User: The target is malonate decarboxylase holo-[acyl-carrier-protein] synthase from Acinetobacter.

Target sequence: MISAPQAHDLLWGMPLSALPEQTPDWVWQAIAAGQPVVVRRAITEPDQVAVGIRGAQRQQRFACLMPKMSIQRMVKPEQLIDVNAELFPVIAEKIQPIFQVLQATGWTWGITGSTGFELATGLQVTHANSDLDLLIRMPNALAKADAKALLAALQPSLGRIDVQLQTPYGGVALADWANSRHQVLLKRAEGAVLVDNPWVMQEVCA

Starting minibinder: RAMEILKEYMGKNVEFIDVDELIQLMRSVVKLEFGDEDDDMKIDSEEEEILKEIIKERKGDDNKVTKEEMEEIYNEFIKKIQ

Predicted starting complex, target first:
Amino acid sequence: MISAPQAHDLLWGMPLSALPEQTPDWVWQAIAAGQPVVVRRAITEPDQVAVGIRGAQRQQRFACLMPKMSIQRMVKPEQLIDVNAELFPVIAEKIQPIFQVLQATGWTWGITGSTGFELATGLQVTHANSDLDLLIRMPNALAKADAKALLAALQPSLGRIDVQLQTPYGGVALADWANSRHQVLLKRAEGAVLVDNPWVMQEVCA
Amino acid sequence: RAMEILKEYMGKNVEFIDVDELIQLMRSVVKLEFGDEDDDMKIDSEEEEILKEIIKERKGDDNKVTKEEMEEIYNEFIKKIQ
Repeated sequence: MISAPQAHDLLWGMPLSALPEQTPDWVWQAIAAGQPVVVRRAITEPDQVAVGIRGAQRQQRFACLMPKMSIQRMVKPEQLIDVNAELFPVIAEKIQPIFQVLQATGWTWGITGSTGFELATGLQVTHANSDLDLLIRMPNALAKADAKALLAALQPSLGRIDVQLQTPYGGVALADWANSRHQVLLKRAEGAVLVDNPWVMQEVCA
Repeated sequence: RAMEILKEYMGKNVEFIDVDELIQLMRSVVKLEFGDEDDDMKIDSEEEEILKEIIKERKGDDNKVTKEEMEEIYNEFIKKIQ
């Protein structure tokens, strides 16, 4: 049994029949080639999961629904952190300086975005200057001082590192939380919202 | 839309924000205008340089950005990256 999909999970098994008739050709080609889709944050019916497909161009993004019954394989971001340097030498070099910092935290973390896609598929879609997207599962509140320390410990890496903290209530950028003097943006299935604390259940503001 | 979030951010608490805070806020919110609602929303390096140029042209060395200036910077930025 496959566990419940979470945002950023990679899913194989998207059926061509689930794609709308007006779906762009590049999406048809990606799915027909057996490429995975990425779980998105959205409200859906219980038997569906919201997913996205990205093409080679920055503007090539397609959102659709995948039947949960069609999922044949799932790869979570945290399953991608043990990078094979023989297969992915550039990515391995980028991960090496931060691996011990992240492992020392004891938190579950993973690789998302185009880097995660490349690691999961073997398709070369990144280069040395590509951003490195990371996710940290953060069920308990992180003090801003600790967030600043973590951000500083990760900054020596070549290129940009973008870290999202996954709270019980949504995703928040580490840099935003560490540096905020006011509210921060929390990304949720219901929609993005400004909050004072990403670890507190949000009231509907009038 | 991203402008509503920006207005809400400033409307409660502050007369101005500094330039670095504006850039960080823009990194978080601007892609909402283009319907990009996935978790990978961010301004790339080229877009960030465009934003910095707009700010420099309007503010010079002044580090304080009012709500009205933020709105003007945002609108010019969106037009340039469309």

Model: All structures and binding outcomes here are computed, and confirming them would take experiments.

User: Binder Lys42 forms salt bridges with target Asp131, Asp133 and Asp162, and a backbone hydrogen bond with Arg58. Does Lys42Arg improve recognition of the target?

Model: Yes, predicted recognition improves, making this candidate the reference. The binder shifts, and Arg42 pairs with target Asp162 and Asp176 while lying against Ala173. That fit may help, as may a new contact between binder Phe34 and target Arg61.

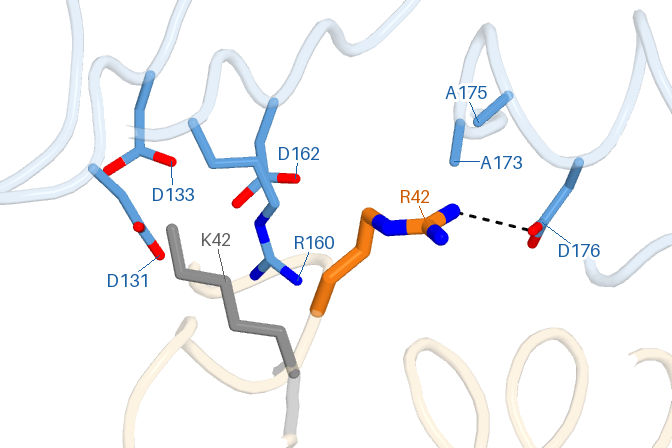
Lys42Arg, with the old side chain in gray, the new in orange, and target residues including Asp162, Ala173 and Asp176 in blue. Each close-up shows one of several predicted models, with close polar atoms joined by dashes; some don't hold up in repeat predictions, and the text doesn't count them.

User: Binder Ile5 touches target Leu185 and Leu194, Asp38 touches target Arg41, and Met41 touches target Gln164, Val172 and Lys187. True or false: Ile5Met/Asp38Trp/Met41Lys weakens binding.

Model: True, predicted binding is far weaker. Met5 meets target Leu185 and Ala192, Trp38 lies against target Arg40 and Gly52 through Arg54, and Lys41 grazes target Arg54 and Lys187. Removing an acid and adding a base near these positive residues may hurt, though no mutation is isolated.

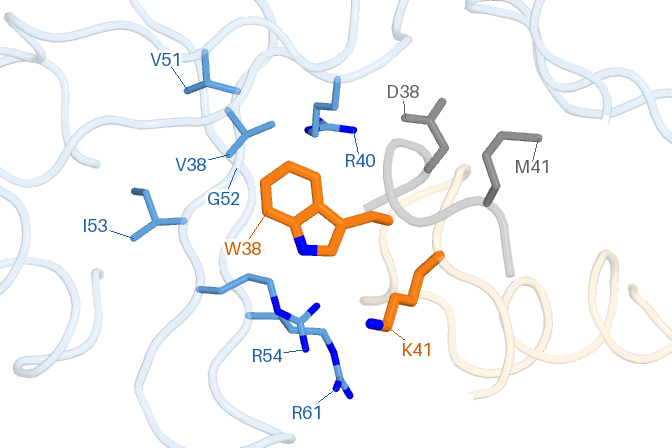
Asp38Trp/Met41Lys with target Arg40, Gly52, Ile53 and Arg54.

User: Binder Arg42 pairs with target Asp162 and Asp176. Could Arg42Met give a tighter hold?

Model: No, the modelled hold stays similar. Met42 loses both salt bridges but still rests against target Asp162 and Ala173, suggesting that fit matters more than charge here.

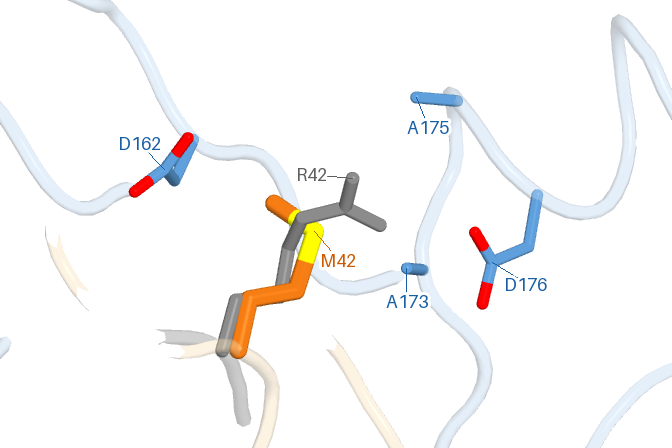
Arg42Met with target Asp162, Ala173 and Asp176.

User: I'm thinking about Gln24Ala in the binder's second helix, where the glutamine leans on target Asp176. Worth it?

Model: Not for binding; no change is expected. Ala24 hardly reaches target Asp176, so that contact seems dispensable.

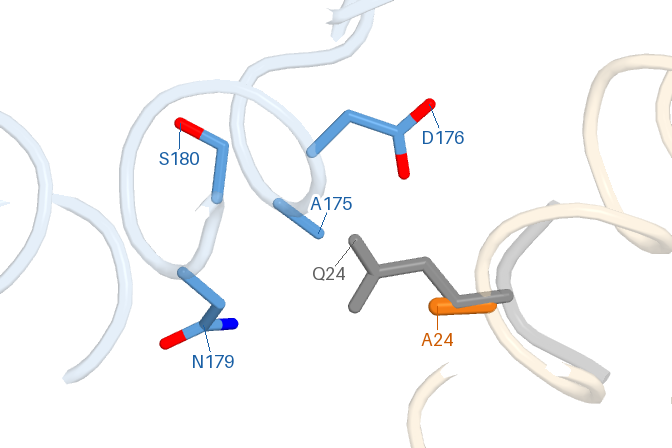
Gln24Ala with target Ala175, Asp176 and Asn179.

User: Binder loop residue Ile43 has a backbone hydrogen bond with target Arg160. What's the binding outcome of Ile43Asn?

Model: No meaningful shift is predicted. Asn43 loses that bond and only brushes target Asp131. New hydrogen bonds elsewhere, including binder Asp40 to target His8, may compensate.

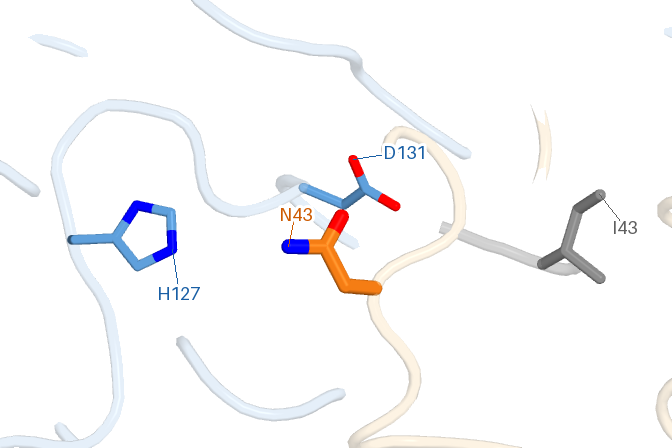
Ile43Asn with target His127 and Asp131, the old binder overlaid on the new pose.

User: Binder Asp44 forms a salt bridge with target Arg58. Does Asp44Glu improve recognition?

Model: No, predicted recognition worsens. Glu44 touches target Arg58 without the salt bridge and lies near target Asp131. The extra methylene probably misplaces the charge, trading attraction for repulsion.

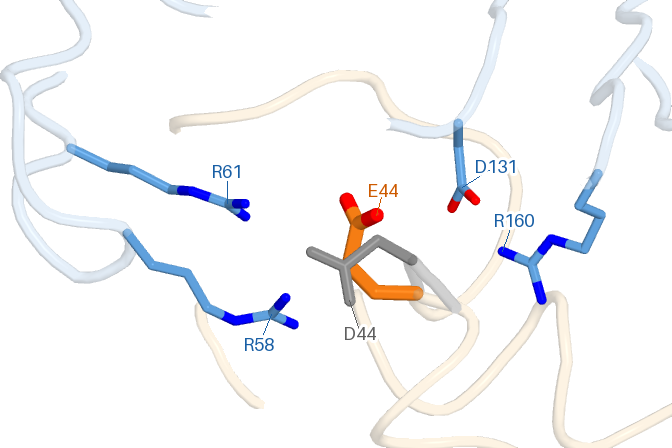
Asp44Glu with target Arg58 and Asp131.

User: Binder Met41 contacts target Gln164, Val172 and Lys187, Arg42 pairs with target Asp162 and Asp176, and Glu46 with target Arg58. True or false: Met41Arg/Arg42Lys/Glu46Pro weakens binding.

Model: True, it is computed to be much weaker. Arg41 sits near the like charge of target Arg58, Lys42 returns to its original aspartates, and Pro46 has no lasting contact. Repulsion and undoing the earlier gain could both contribute.

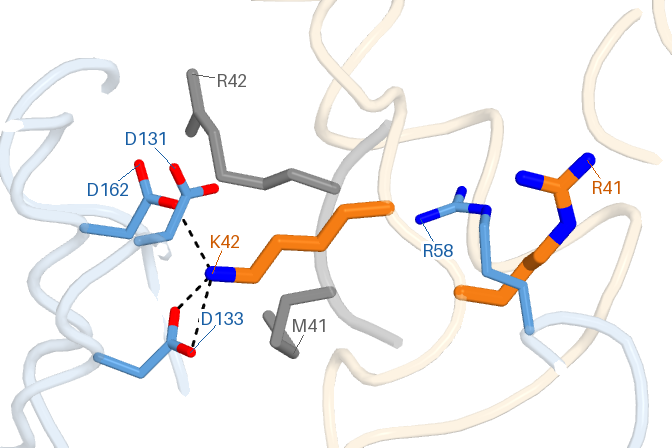
Met41Arg/Arg42Lys with target Arg58, Asp131, Asp133 and Asp162, the old binder overlaid on the new pose.

User: Glu48, in the binder's third helix, pairs with target Arg160. Could Glu48Gly tighten the hold?

Model: No, the predicted hold is about the same. Gly48 makes no stable contact, but a new salt bridge between binder Asp39 and target Arg41 may offset the loss.

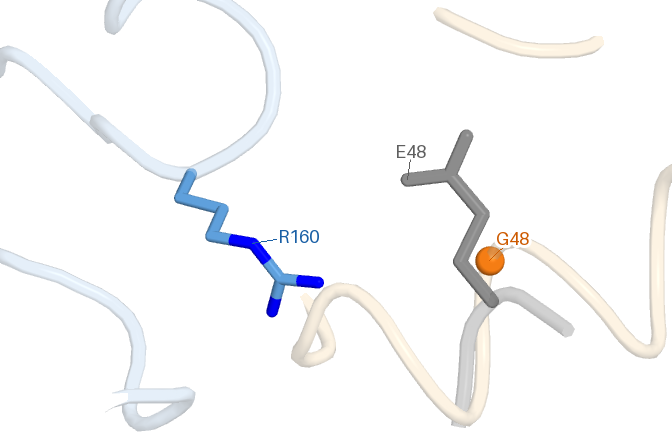
Glu48Gly with target Arg160.

User: Binder Leu32 rests on target Leu185 and Ala192, Asp39 skims target His8, Val38 and Arg40, and Glu46 pairs with target Arg58. Is Leu32Phe/Asp39Lys/Glu46Asp worth it?

Model: Probably not; binding is predicted to fall. Phe32 meets target Lys187 and Ala192, Lys39 grazes target His8, and Asp46 grazes target Arg160. The bulkier ring or the charge reversal near target Arg40 might be responsible, but this candidate cannot separate the mutations.

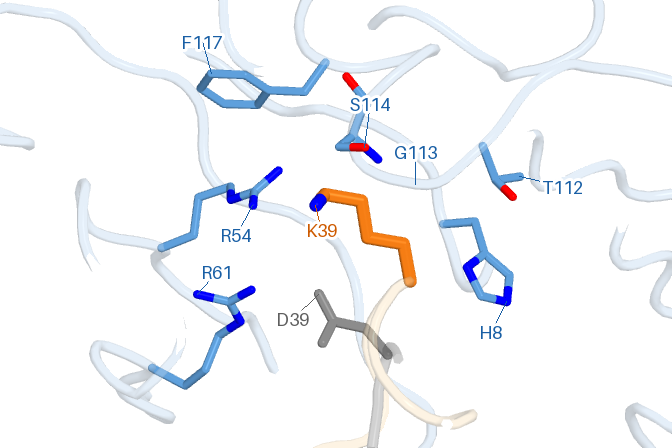
Asp39Lys with target His8, Arg54 and Arg61, the old binder overlaid on the new pose.

User: What's the binding outcome of Glu46Asp alone, shortening the binder acid that pairs with target Arg58?

Model: No meaningful shift is expected. Asp46 has no persistent contact, so the bridge appears optional. The previous loss therefore probably involves Leu32Phe, Asp39Lys or both.

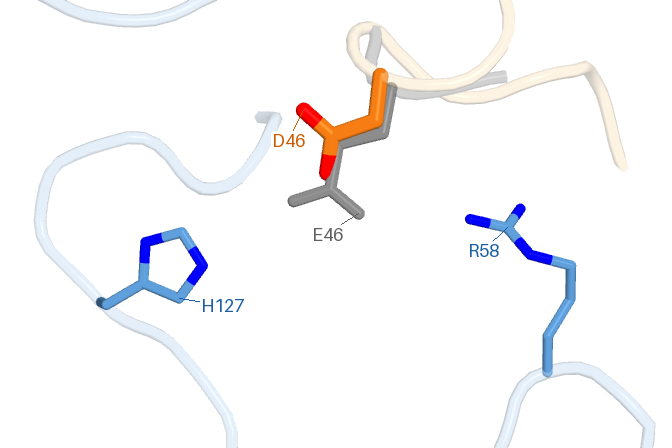
Glu46Asp with target Arg58 and His127.

User: Binder Ser28 contacts target Asp176 and Leu185, Met41 lies along target Gln164, Val172 and Lys187, and Arg42 meets target Asp162, Ala173 and Asp176. Does Ser28Lys/Met41Gln/Arg42His improve recognition?

Model: No, modelled recognition worsens. Lys28 pairs with target Asp176, Gln41 keeps only a backbone bond to target Lys187, and His42 touches target Asp131 and Asp162 while hydrogen bonding to Asp133. Lost packing against target Leu185 and Ala173 may outweigh the new bonds.

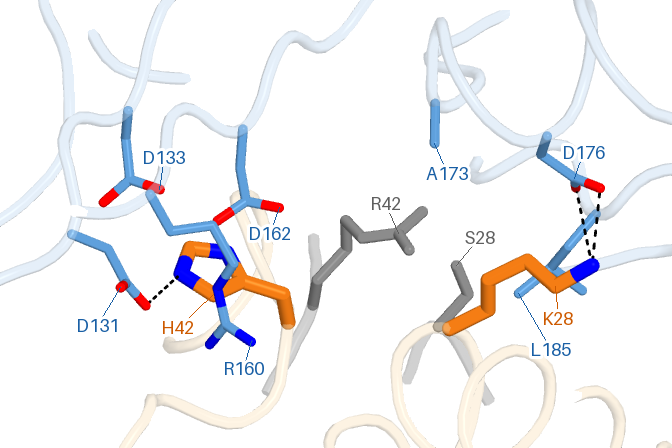
Ser28Lys/Arg42His with target Asp131, Asp133, Asp162 and Asp176.

User: Binder Glu47 both lies against target Arg58 and forms a salt bridge with it. True or false: Glu47Asp weakens binding.

Model: True, predicted binding is weaker. Asp47 keeps the bridge but loses the packing, and binder Phe34 leaves target Arg61. Glutamate's length seems to matter at this third-helix position.

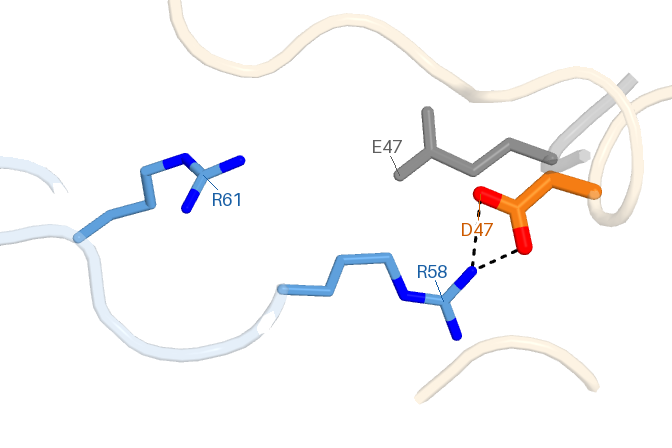
Glu47Asp with target Arg58 and Arg61.

User: Binder Met41 nestles against target Gln164, Val172 and Lys187, with a backbone bond to the last. Could Met41Ala give a tighter hold?

Model: Yes, a tighter hold is predicted, and this becomes the reference, retaining Arg42. Ala41 keeps only the backbone bond, but binder Asp40 gains contacts with target His8 and Lys187, and binder Glu37 a backbone bond with target Arg40. A smaller side chain may let the loop settle better.

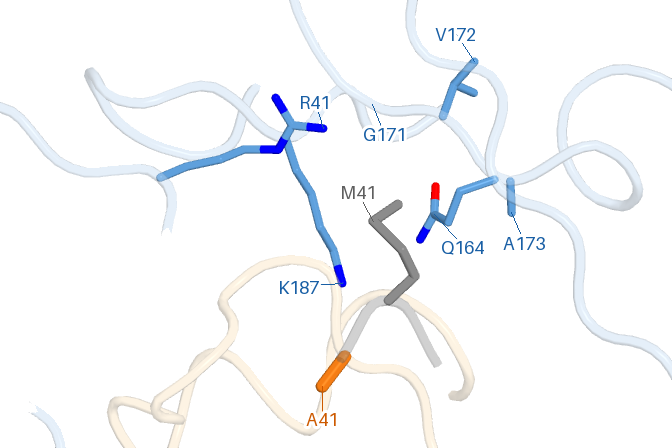
Met41Ala with target Gln164, Val172 and Lys187.

User: Binder Asp44 now has a salt bridge with target Arg58 and a backbone bond with Arg160. Is Asp44Asn worth it?

Model: Not for binding; no change is expected. Asn44 loses both and scarcely touches target Asp131. Unlike glutamate, it brings no negative charge toward that acid, which may explain why it is tolerated.

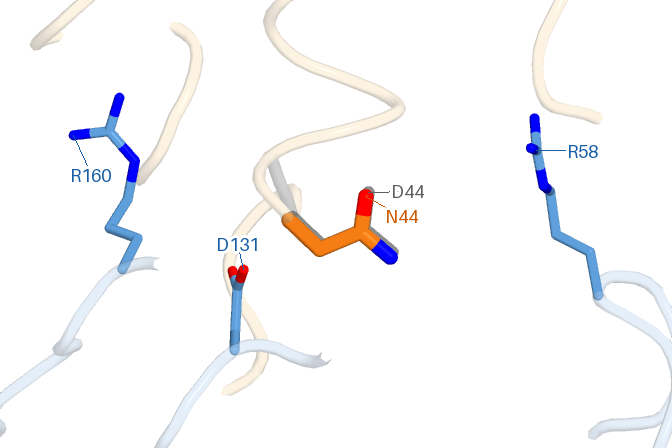
Asp44Asn with target Arg58, Asp131 and Arg160.

User: Binder Arg42 still meets target Asp162, Ala173 and Asp176. What's the binding outcome of Arg42Lys in this reference?

Model: A predicted reduction. Lys42 pairs with target Asp133 and touches Asp162, but leaves Ala173 and Asp176. Since methionine is tolerated here, altered packing is a likelier cause than the missing bridges.

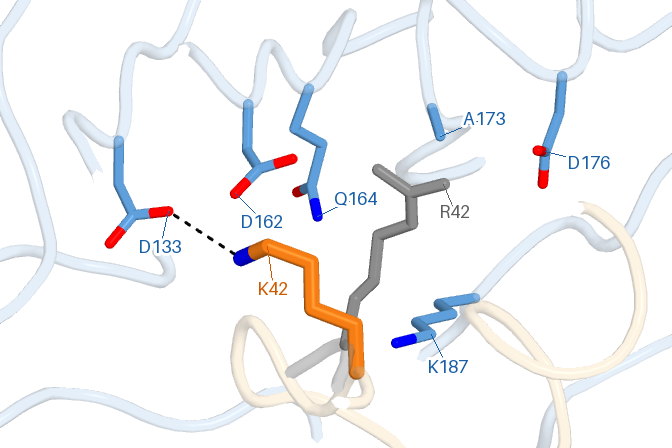
Arg42Lys with target Asp133, Asp162, Ala173 and Asp176.

User: Binder Glu8 touches target Leu194, Ser28 hydrogen bonds with target Asp176 and Lys187, and Arg42 contacts target Asp162, Ala173 and Asp176. Does Glu8Asp/Ser28Glu/Arg42Pro improve recognition?

Model: Yes, predicted recognition improves, and all three mutations enter the reference. Asp8 hardly reaches target Leu194, and Pro42 rests on target Asp162. Glu28 keeps the backbone bond with target Lys187, adds a salt bridge to it and covers target Ala173. It may take over Arg42's packing while proline stiffens the loop, but no single mutation can be credited.

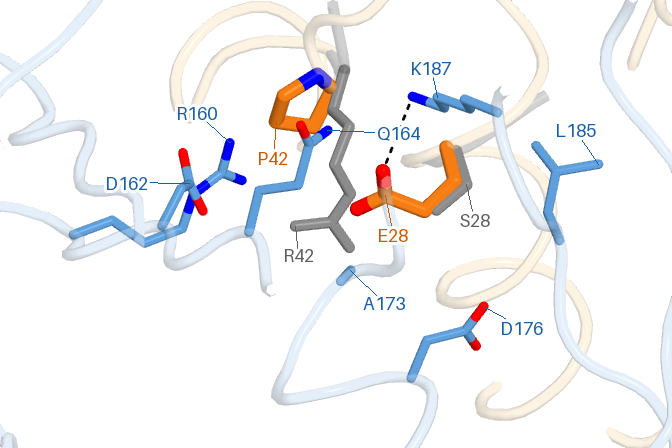
Ser28Glu/Arg42Pro with target Asp162, Ala173 and Lys187.

User: Binder Ala41 now grazes target Lys187, Ser45 hydrogen bonds with target Asp131 and touches Arg160, and Ile81 skims target Arg58. True or false: Ala41Gln/Ser45Glu/Ile81Asp weakens binding.

Model: True, predicted binding drops sharply. Asp81 pairs with target Arg58, but Gln41 only brushes target Asp133, and Glu45 hardly reaches target Asn129, Asp131 and Arg160. Losing serine's hydrogen bonds and enlarging residue 41 are both plausible causes.

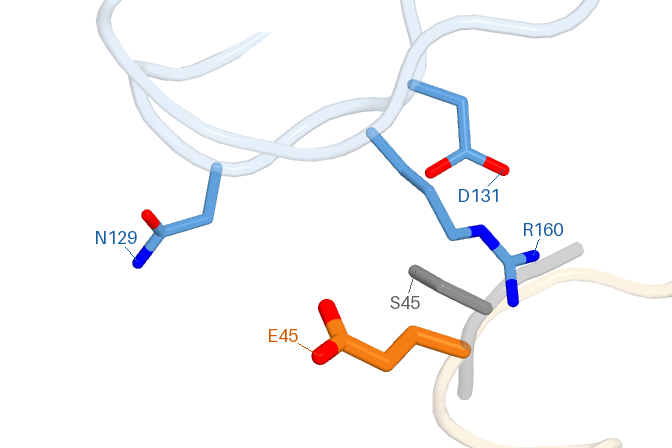
Ser45Glu with target Asn129, Asp131 and Arg160.

User: Which candidate is best overall?

Model: The one carrying Glu8Asp/Ser28Glu/Met41Ala/Lys42Pro. It is predicted to bind far better than the starting design, with a confidently modelled interface.

Final sequence: RAMEILKDYMGKNVEFIDVDELIQLMREVVKLEFGDEDDDAPIDSEEEEILKEIIKERKGDDNKVTKEEMEEIYNEFIKKIQ

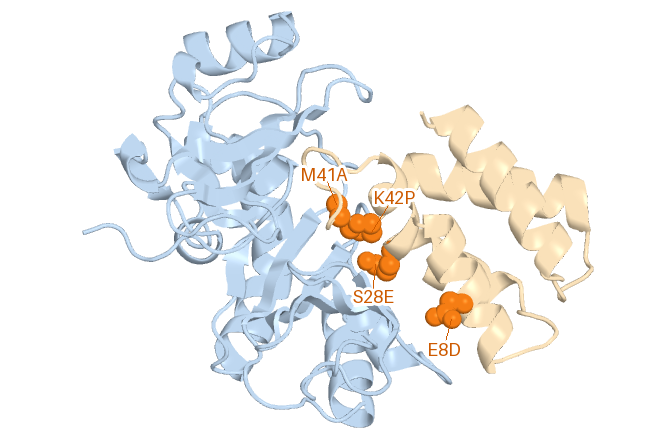
The final complex, with the target in pale blue, the binder in pale orange and the mutated side chains as orange spheres.

User: What does this target want from a binder?

Model: The predictions favor well-placed acids facing its basic residues: binder Glu28 at target Lys187, Asp36, Glu37, Asp39 and Asp40 among target Arg40, Arg41, Arg54 and Arg61, and the full length of Glu47 at target Arg58. The best model also keeps binder Ser45 bonded to target Asp131, and hydrophobic Ile5, Tyr9, Val29 and Leu32 over target Leu185, Ala192 and Leu194, though their individual contributions are untested.

In the binder's loop, alanine is favored at 41, and fit seems to outweigh charge at 42, where proline works alongside Asp8 and Glu28. Positions 24, 43, 46 and 48 tolerate the single mutations tried. The predictions disfavor lysine at 42, glutamate at 44 and aspartate at 47. Less certainly, since the evidence comes from combined mutations, they argue against positive charge at 39 or 41 and against an acid in place of Ser45.